The target was an SPW repeat protein from Ruegeria. Its binding site consisted of a mostly helical stretch and a loop-rich segment farther along the chain.

Target sequence: MRKPIPPRKWLLAAMGIWLVLSPFLLFREETLLQGMAESEALVFMAAGFGALVMAGAGDRSHLLARVAPVSALGASLIAAPATLSFTGHIVATANAWLSGSALIALAVWEVKASRRLRAIS

Starting binder, an antibody Fv: VH: QVQLVQSGAEVKKPGASVKVSCKASGYDFFLHAIHWVRQAPGQGLEWMGYIGTFFGITSYHQNFKDRVTMTRDTSISTAYMELSRLRSDDTAVYYCARNHGHGGGGGAFAIWGQGTTVTVSS VL: DIVMSQSPSSLSASVGDRVTITCKSSQSLYDSGYGGNLLAWYQQKPGKSPKLLIYWASTLESGVPDRFSGSGSGTDFTLTISSLQPEDFATYYCQQSKSPPTFGQGTKLEIK

The site took in residues from Arg28 to Met45 and from Leu84 to Val91. Binder residues carry H: for the heavy chain or L: for the light chain, and target residues have no prefix. Numbering runs sequentially along each chain, not by an antibody scheme. Nothing was measured in a lab: structures and outcomes alike were computed predictions.

## Variant 1: H:G103S and L:S99G

H:G103S and L:S99G were assessed together, and the binder was predicted to outperform the starting design. In CDR-H3, H:Ser103 kept the glycine's backbone hydrogen bond to Ser85, added bonds to the backbone of Phe86, Gly88 and His89, and nestled against Phe86 and Gly88. In CDR-L3, L:Gly99 preserved the serine's backbone bond to Gln34. A small hydroxyl suits a loop with exposed backbone, making H:Ser103 the likelier contributor, though neither change was tested alone. Both were carried forward in the current lead.

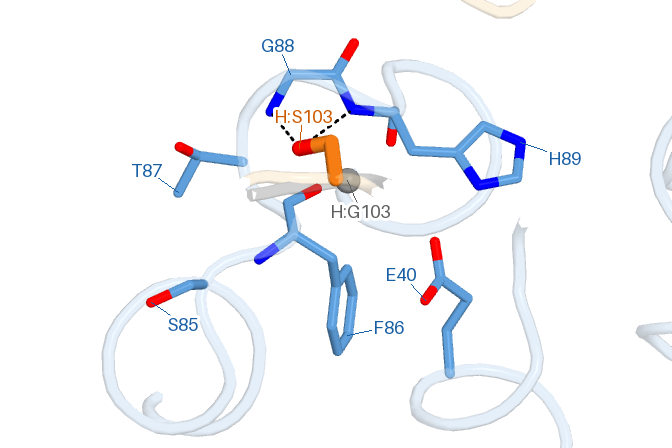
H:G103S beside the target's Ser85 to His89, with the old side chain gray, the new one orange and target residues blue. These views use one predicted model apiece and draw its polar contacts as dashes; the text follows the consensus of the predictions, so the two can differ.

## Variant 2: L:P101I

When L:P101I was made, predicted binding stayed put. L:Pro101 in CDR-L3 had rested against Gln34; isoleucine did the same and added a backbone hydrogen bond to it. H:Phe55 lost contact with Met45, possibly offsetting the gain. The proline was kept.

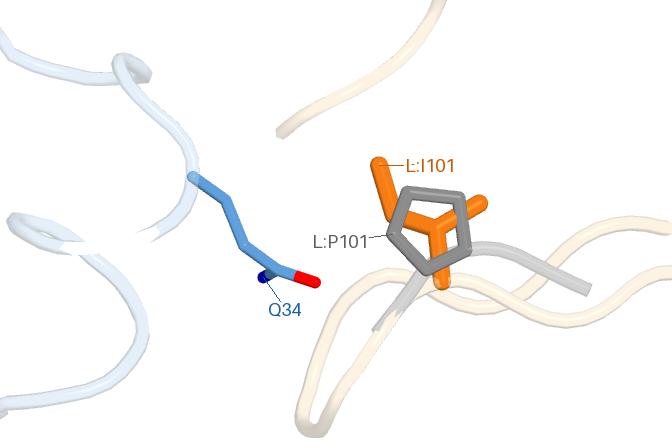
L:P101I next to the target's Gln34.

## Variant 3: L:Y34W

Given L:Y34W, binding was expected to diminish. L:Tyr34 in CDR-L1 lay against Thr31, Met36 and His89, bridging both parts of the site. Tryptophan kept those contacts and hydrogen-bonded to Thr31, while L:Lys98 stopped packing against Arg28. The contacts did not clearly explain the decline, and the change was dropped.

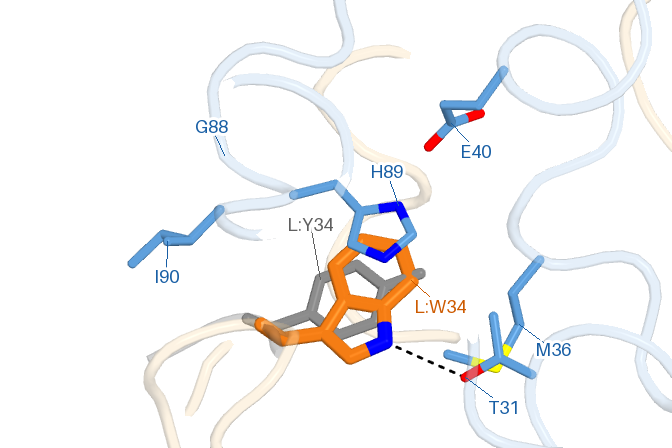
L:Y34W among target residues including Thr31, Met36 and His89.

## Variant 4: L:P101G

In summary, L:P101G was predicted to be a neutral change. Glycine exchanged the proline's packing against Gln34 for a backbone hydrogen bond, and L:Pro100 lost touch with Glu30. Together with the isoleucine result, this suggested that the ring was dispensable. The current lead stood.

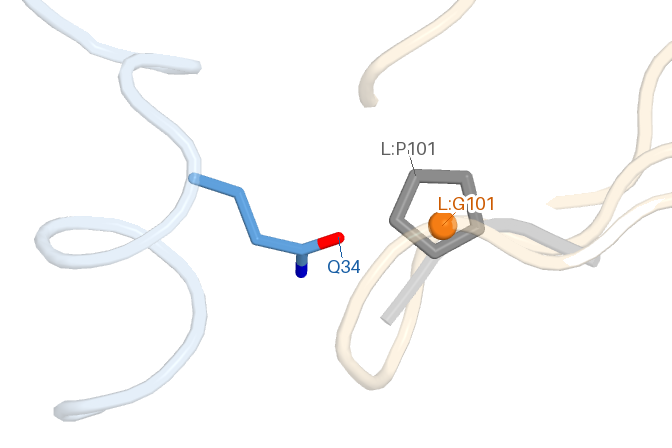
L:P101G beside the target's Gln34.

## Variant 5: H:G106N

Modeling suggested that, upon H:G106N, the binder lost affinity. H:Gly106 in CDR-H3 had only grazed Met36. Asparagine packed against it and hydrogen-bonded to its backbone and to Glu40. Contacts around Glu38 rearranged, and H:Ser103 lost its hold on Gly88. The added side chain may have disturbed the fit of CDR-H3, and the glycine was retained.

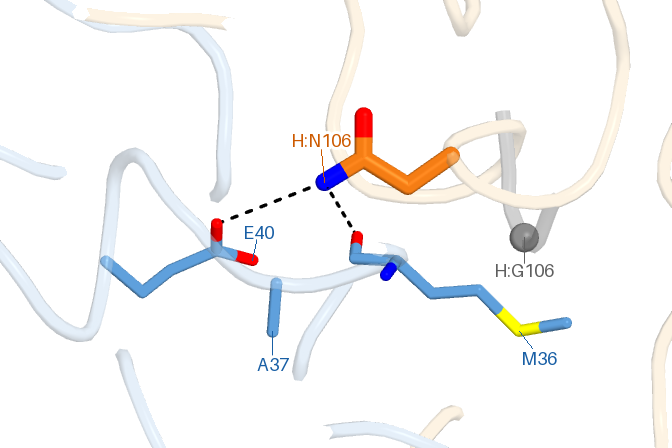
H:G106N near the target's Met36, Ala37 and Glu40, with the old binder laid onto the new pose.

## Variant 6: H:F30M

With H:F30M, the binder was predicted to perform like the current lead. H:Phe30 in CDR-H1 had leaned on Leu42, which methionine hardly reached. Meanwhile, Glu38 gained a bond to the H:Thr53 backbone and lost packing with H:Ala33. The aromatic contact seemed nonessential, but the change was not adopted.

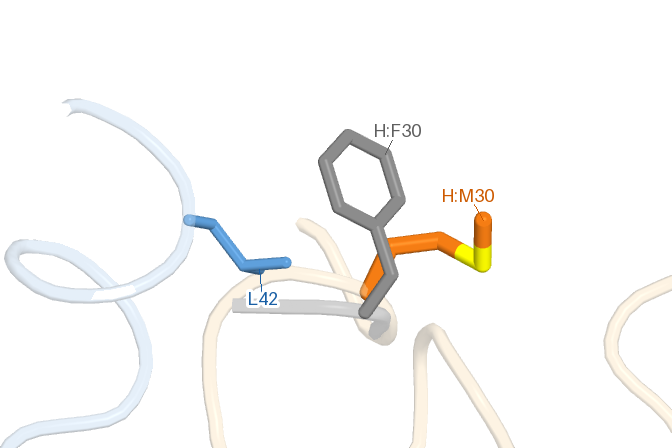
H:F30M alongside the target's Leu42.

## Variant 7: H:Y50Q

When H:Y50Q was made, predicted binding went up. H:Tyr50 in CDR-H2 had bonded to the Leu32 backbone and covered Leu33, Gln34 and Gly35. Glutamine bonded to the Leu33 backbone and still packed against Leu33 and Gln34, while H:Ser59 came into contact with Leu33. A slimmer, flexible hydrogen-bond donor may have let this helix settle closer. This variant became the current lead.

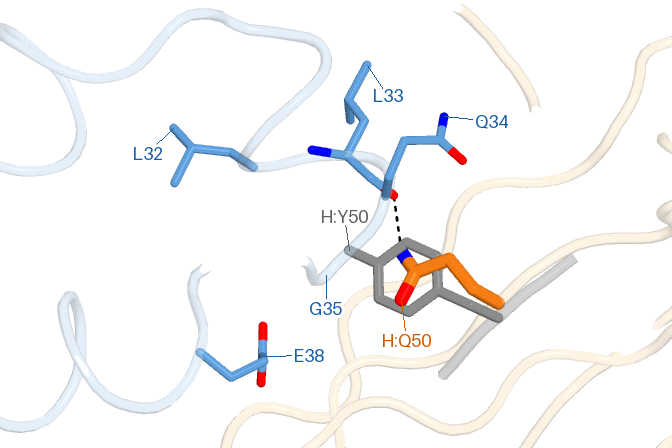
H:Y50Q with the target's Leu32 to Gly35 and Glu38.

## Variant 8: H:A33W

Given H:A33W, expected binding was greatly diminished. H:Ala33 in CDR-H1 sat against Gly35. Tryptophan also reached Leu33, Gln34 and Glu38, hydrogen-bonding to the last. However, H:Leu31 lost its packing with Ser39, H:Phe55 with Met45, and H:Ser59 with Leu33. The bulky indole probably wedged the surrounding surfaces apart. Alanine stayed.

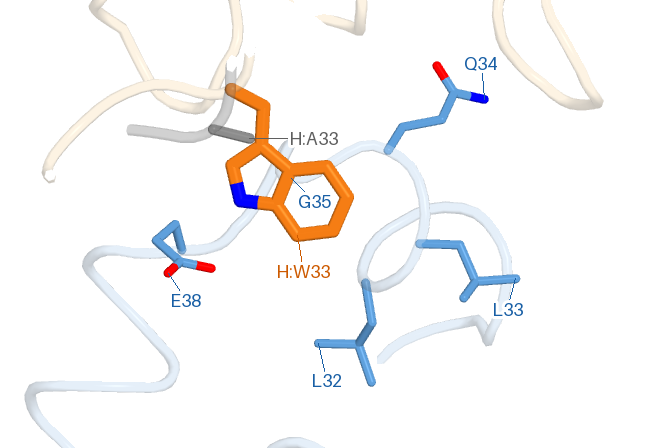
H:A33W facing the target's Leu32 to Gly35 and Glu38.

## Variant 9: H:S103F and L:Y34R

The predicted verdict on H:S103F with L:Y34R was a major setback. The binder took a different pose. Phenylalanine, lacking a hydroxyl, lay against Ser39, Glu40 and Phe86 without any of the serine's bonds to the target loop. Arginine bonded to Gln34 in place of the tyrosine's packing across Thr31, Met36 and His89. Either loss could have been responsible, and neither change was kept.

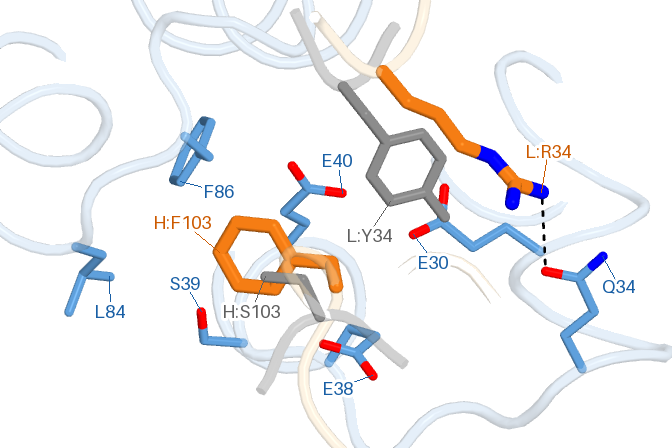
H:S103F and L:Y34R near the target's Gln34, Ser39, Glu40 and Phe86, with the old binder laid onto the new pose.

## Variant 10: L:K98R

Modeling suggested that the binder retained its affinity upon L:K98R. In CDR-L3, arginine reproduced the lysine's packing and backbone hydrogen bond with Arg28, although it brought like charges close together. A bond made through the backbone plausibly depended little on which long side chain was present. The current lead was unchanged.

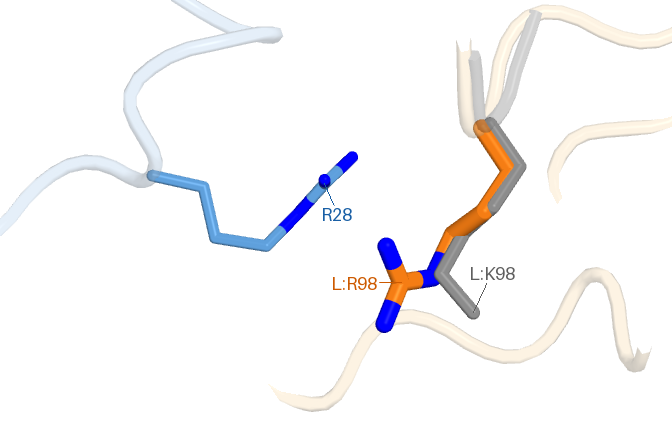
L:K98R next to the target's Arg28.

## Variant 11: L:G99T

L:G99T was assessed, and the modeled binder performed on a par with the current lead. L:Gly99 by then only brushed Glu30 and Gln34. Threonine made a backbone bond to Gln34, but L:Lys98 lost its packing against Arg28, an apparently even trade. Glycine remained.

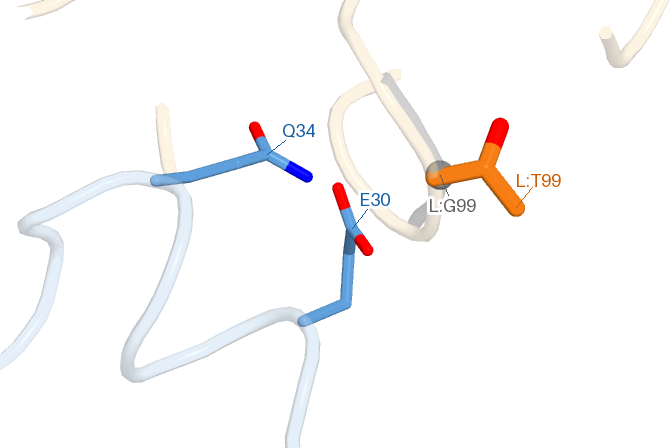
L:G99T with the target's Glu30 and Gln34.

## Variant 12: L:D31I and L:P101S

When L:D31I and L:P101S were made, predicted binding fell sharply. L:Asp31 in CDR-L1 had formed a salt bridge with Arg28, whereas uncharged isoleucine merely skimmed Glu30. L:Ser101 gave up the proline's contact with Gln34 and found no stable replacement. Packing against Thr31, Leu33 and Gly88 was also lost elsewhere. Since L:Pro101 had tolerated other replacements, the broken salt bridge was the likelier cause, though it was not tested separately. Both changes were discarded.

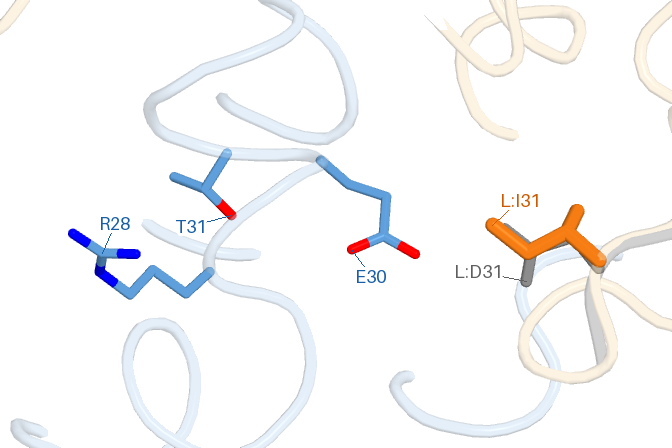
L:D31I near the target's Arg28, Glu30 and Thr31.

## Variant 13: H:S59R and L:S97D

Given H:S59R and L:S97D, much weaker binding was expected. In CDR-H2, arginine swapped the serine's Leu33 contact for a salt bridge with Glu30. In CDR-L3, aspartate made a backbone bond to Arg28, where serine had only lightly touched Arg28 and Met36. The pose shifted, however, separating H:Ala33 from Gly35 and breaking the bonds from H:His35 and H:Gln50 to the target backbone. The new charges may have pulled the binder out of register. The pair was dropped.

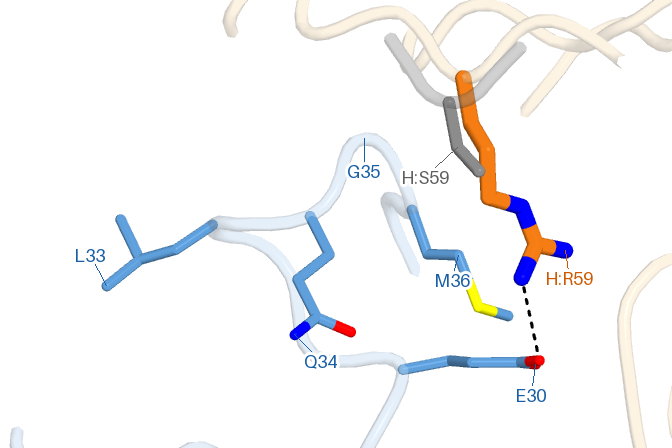
H:S59R with the target's Glu30 and Leu33 to Met36.

## Variant 14: H:G52Y

H:G52Y amounted to a predicted improvement. H:Gly52 in CDR-H2 had scarcely reached Glu38. Tyrosine lay against Leu32, Gly35 and Glu38 and hydrogen-bonded to the Leu32 backbone. Glu38 also gained bonds to the H:Ala33 backbone and to both the backbone and side chain of H:Thr53. The ring probably filled vacant space and steadied the glutamate among its partners. This variant became the current lead.

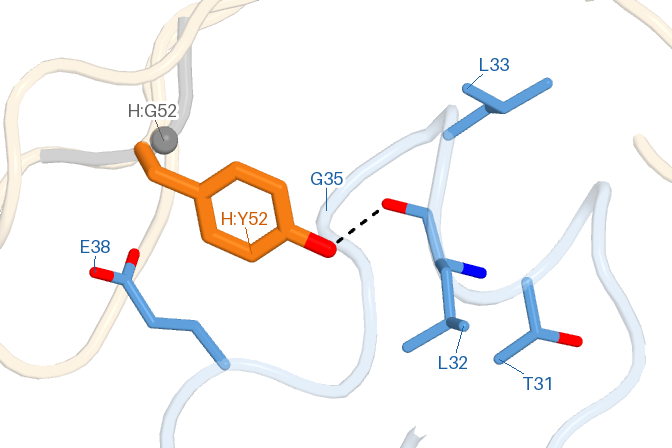
H:G52Y among target residues including Leu32, Gly35 and Glu38.

## Variant 15: L:G33S

Modeling indicated that affinity held steady upon L:G33S. L:Gly33 in CDR-L1 had paired backbone to backbone with Ile90 and Val91. Serine kept only the Ile90 bond, suggesting that the Val91 bond was expendable. The change was not carried forward.

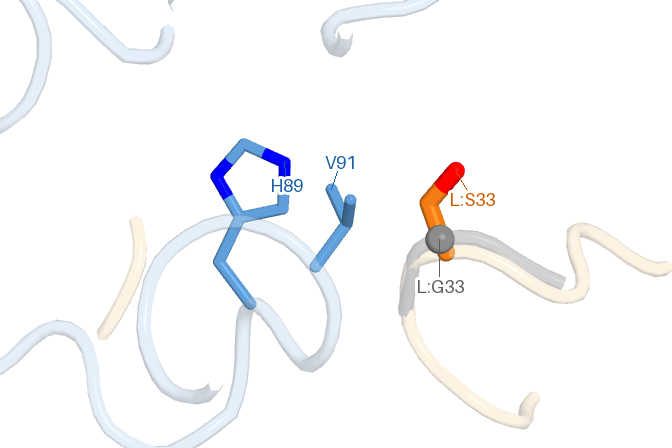
L:G33S beside the target's His89 and Val91.

## Variant 16: H:Q50Y and H:S103G

H:Q50Y and H:S103G, both returns to starting residues, were assessed, and the binder was predicted to fall far short of the current lead. Glycine kept the Ser85 bond but lost the serine's contacts with Phe86, Gly88 and His89. Tyrosine retained the Leu33 backbone bond and packed more widely than glutamine, yet H:Ser59 let go of Leu33 and the H:Thr53 side chain released Glu38. This agreed with the earlier gains at these positions, without showing which mattered more. Neither reversal was kept.

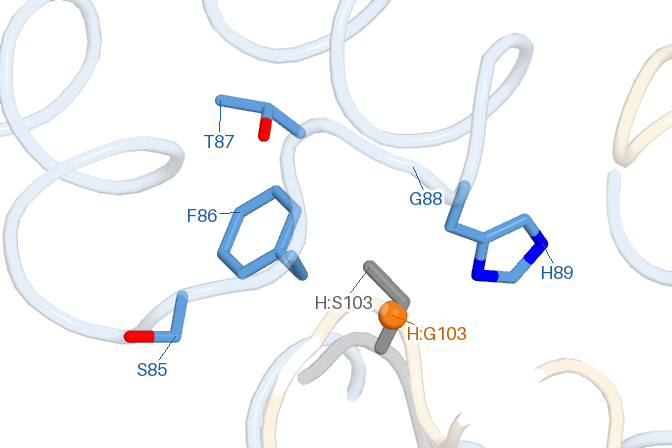
H:S103G alongside the target's Ser85 to His89.

## Variant 17: H:A33P

When H:A33P was made, predicted binding dropped steeply. Proline kept the Gly35 contact and touched Glu38 but, having no backbone NH, could not donate alanine's hydrogen bond to it. Although H:Tyr52 gained contacts, H:Thr53 lost its backbone bond to Glu38 and H:Leu31 parted from Ser39. As with tryptophan, a larger residue here appeared to displace its neighbors. The change was rejected.

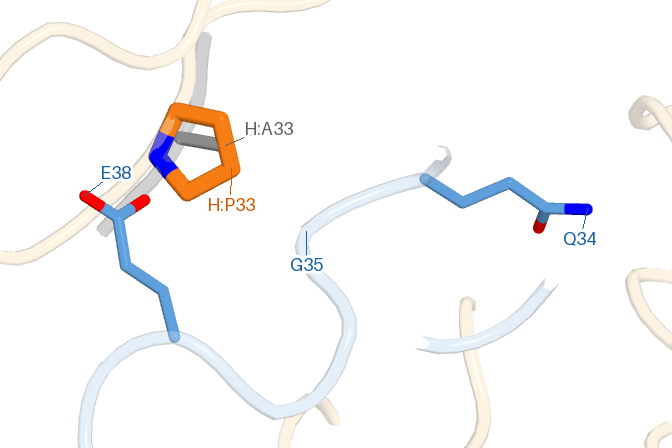
H:A33P facing the target's Gln34, Gly35 and Glu38.

## The resulting design

The best design was variant 14, carrying H:Y50Q, H:G52Y, H:G103S and L:S99G. It was predicted to be far better than the start, and its interface was modeled with confidence.

Final sequence: VH: QVQLVQSGAEVKKPGASVKVSCKASGYDFFLHAIHWVRQAPGQGLEWMGQIYTFFGITSYHQNFKDRVTMTRDTSISTAYMELSRLRSDDTAVYYCARNHGHSGGGGAFAIWGQGTTVTVSS VL: DIVMSQSPSSLSASVGDRVTITCKSSQSLYDSGYGGNLLAWYQQKPGKSPKLLIYWASTLESGVPDRFSGSGSGTDFTLTISSLQPEDFATYYCQQSKGPPTFGQGTKLEIK

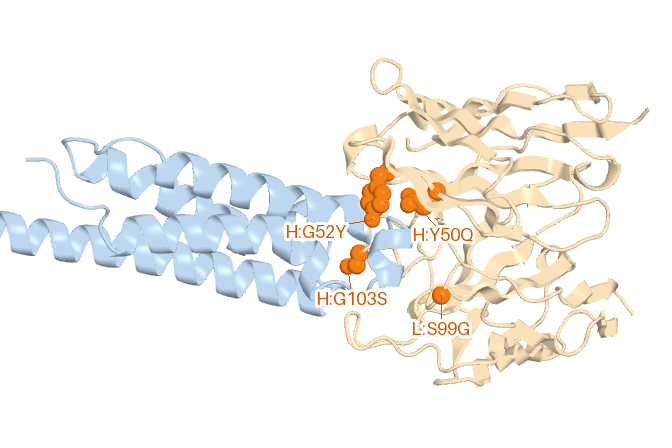
The whole final complex, with the target pale blue, the binder pale orange and side chains that differ from the start as orange spheres.

## What the predictions favored

Along the target's Leu32 to Ser39, the predictions favored a close heavy-chain fit rich in backbone hydrogen bonds. That meant a slim polar side chain at H:Gln50, a space-filling aromatic with a hydroxyl at H:Tyr52, and a small residue with a free backbone NH at H:Ala33. H:His35 held the Gln34 backbone, while H:Thr53 and H:Phe54 helped secure Glu38.

At the Ser85 to His89 loop, they favored a small hydroxyl at H:Ser103, with H:Gly106 left free of a side chain. On the light chain, L:Tyr34 was preferred to tryptophan, and an acidic L:Asp31 opposite Arg28 appeared valuable, though that evidence came from a paired change. H:Phe30, L:Gly33, L:Lys98, L:Gly99 and L:Pro101 tolerated the single changes tried, without predicted gain.

The predictions argued against bulk or proline at H:Ala33, and against the combinations that removed H:Ser103 or added charges at H:Ser59 and L:Ser97. New contacts tended not to pay when they cost neighboring residues their hold on the target.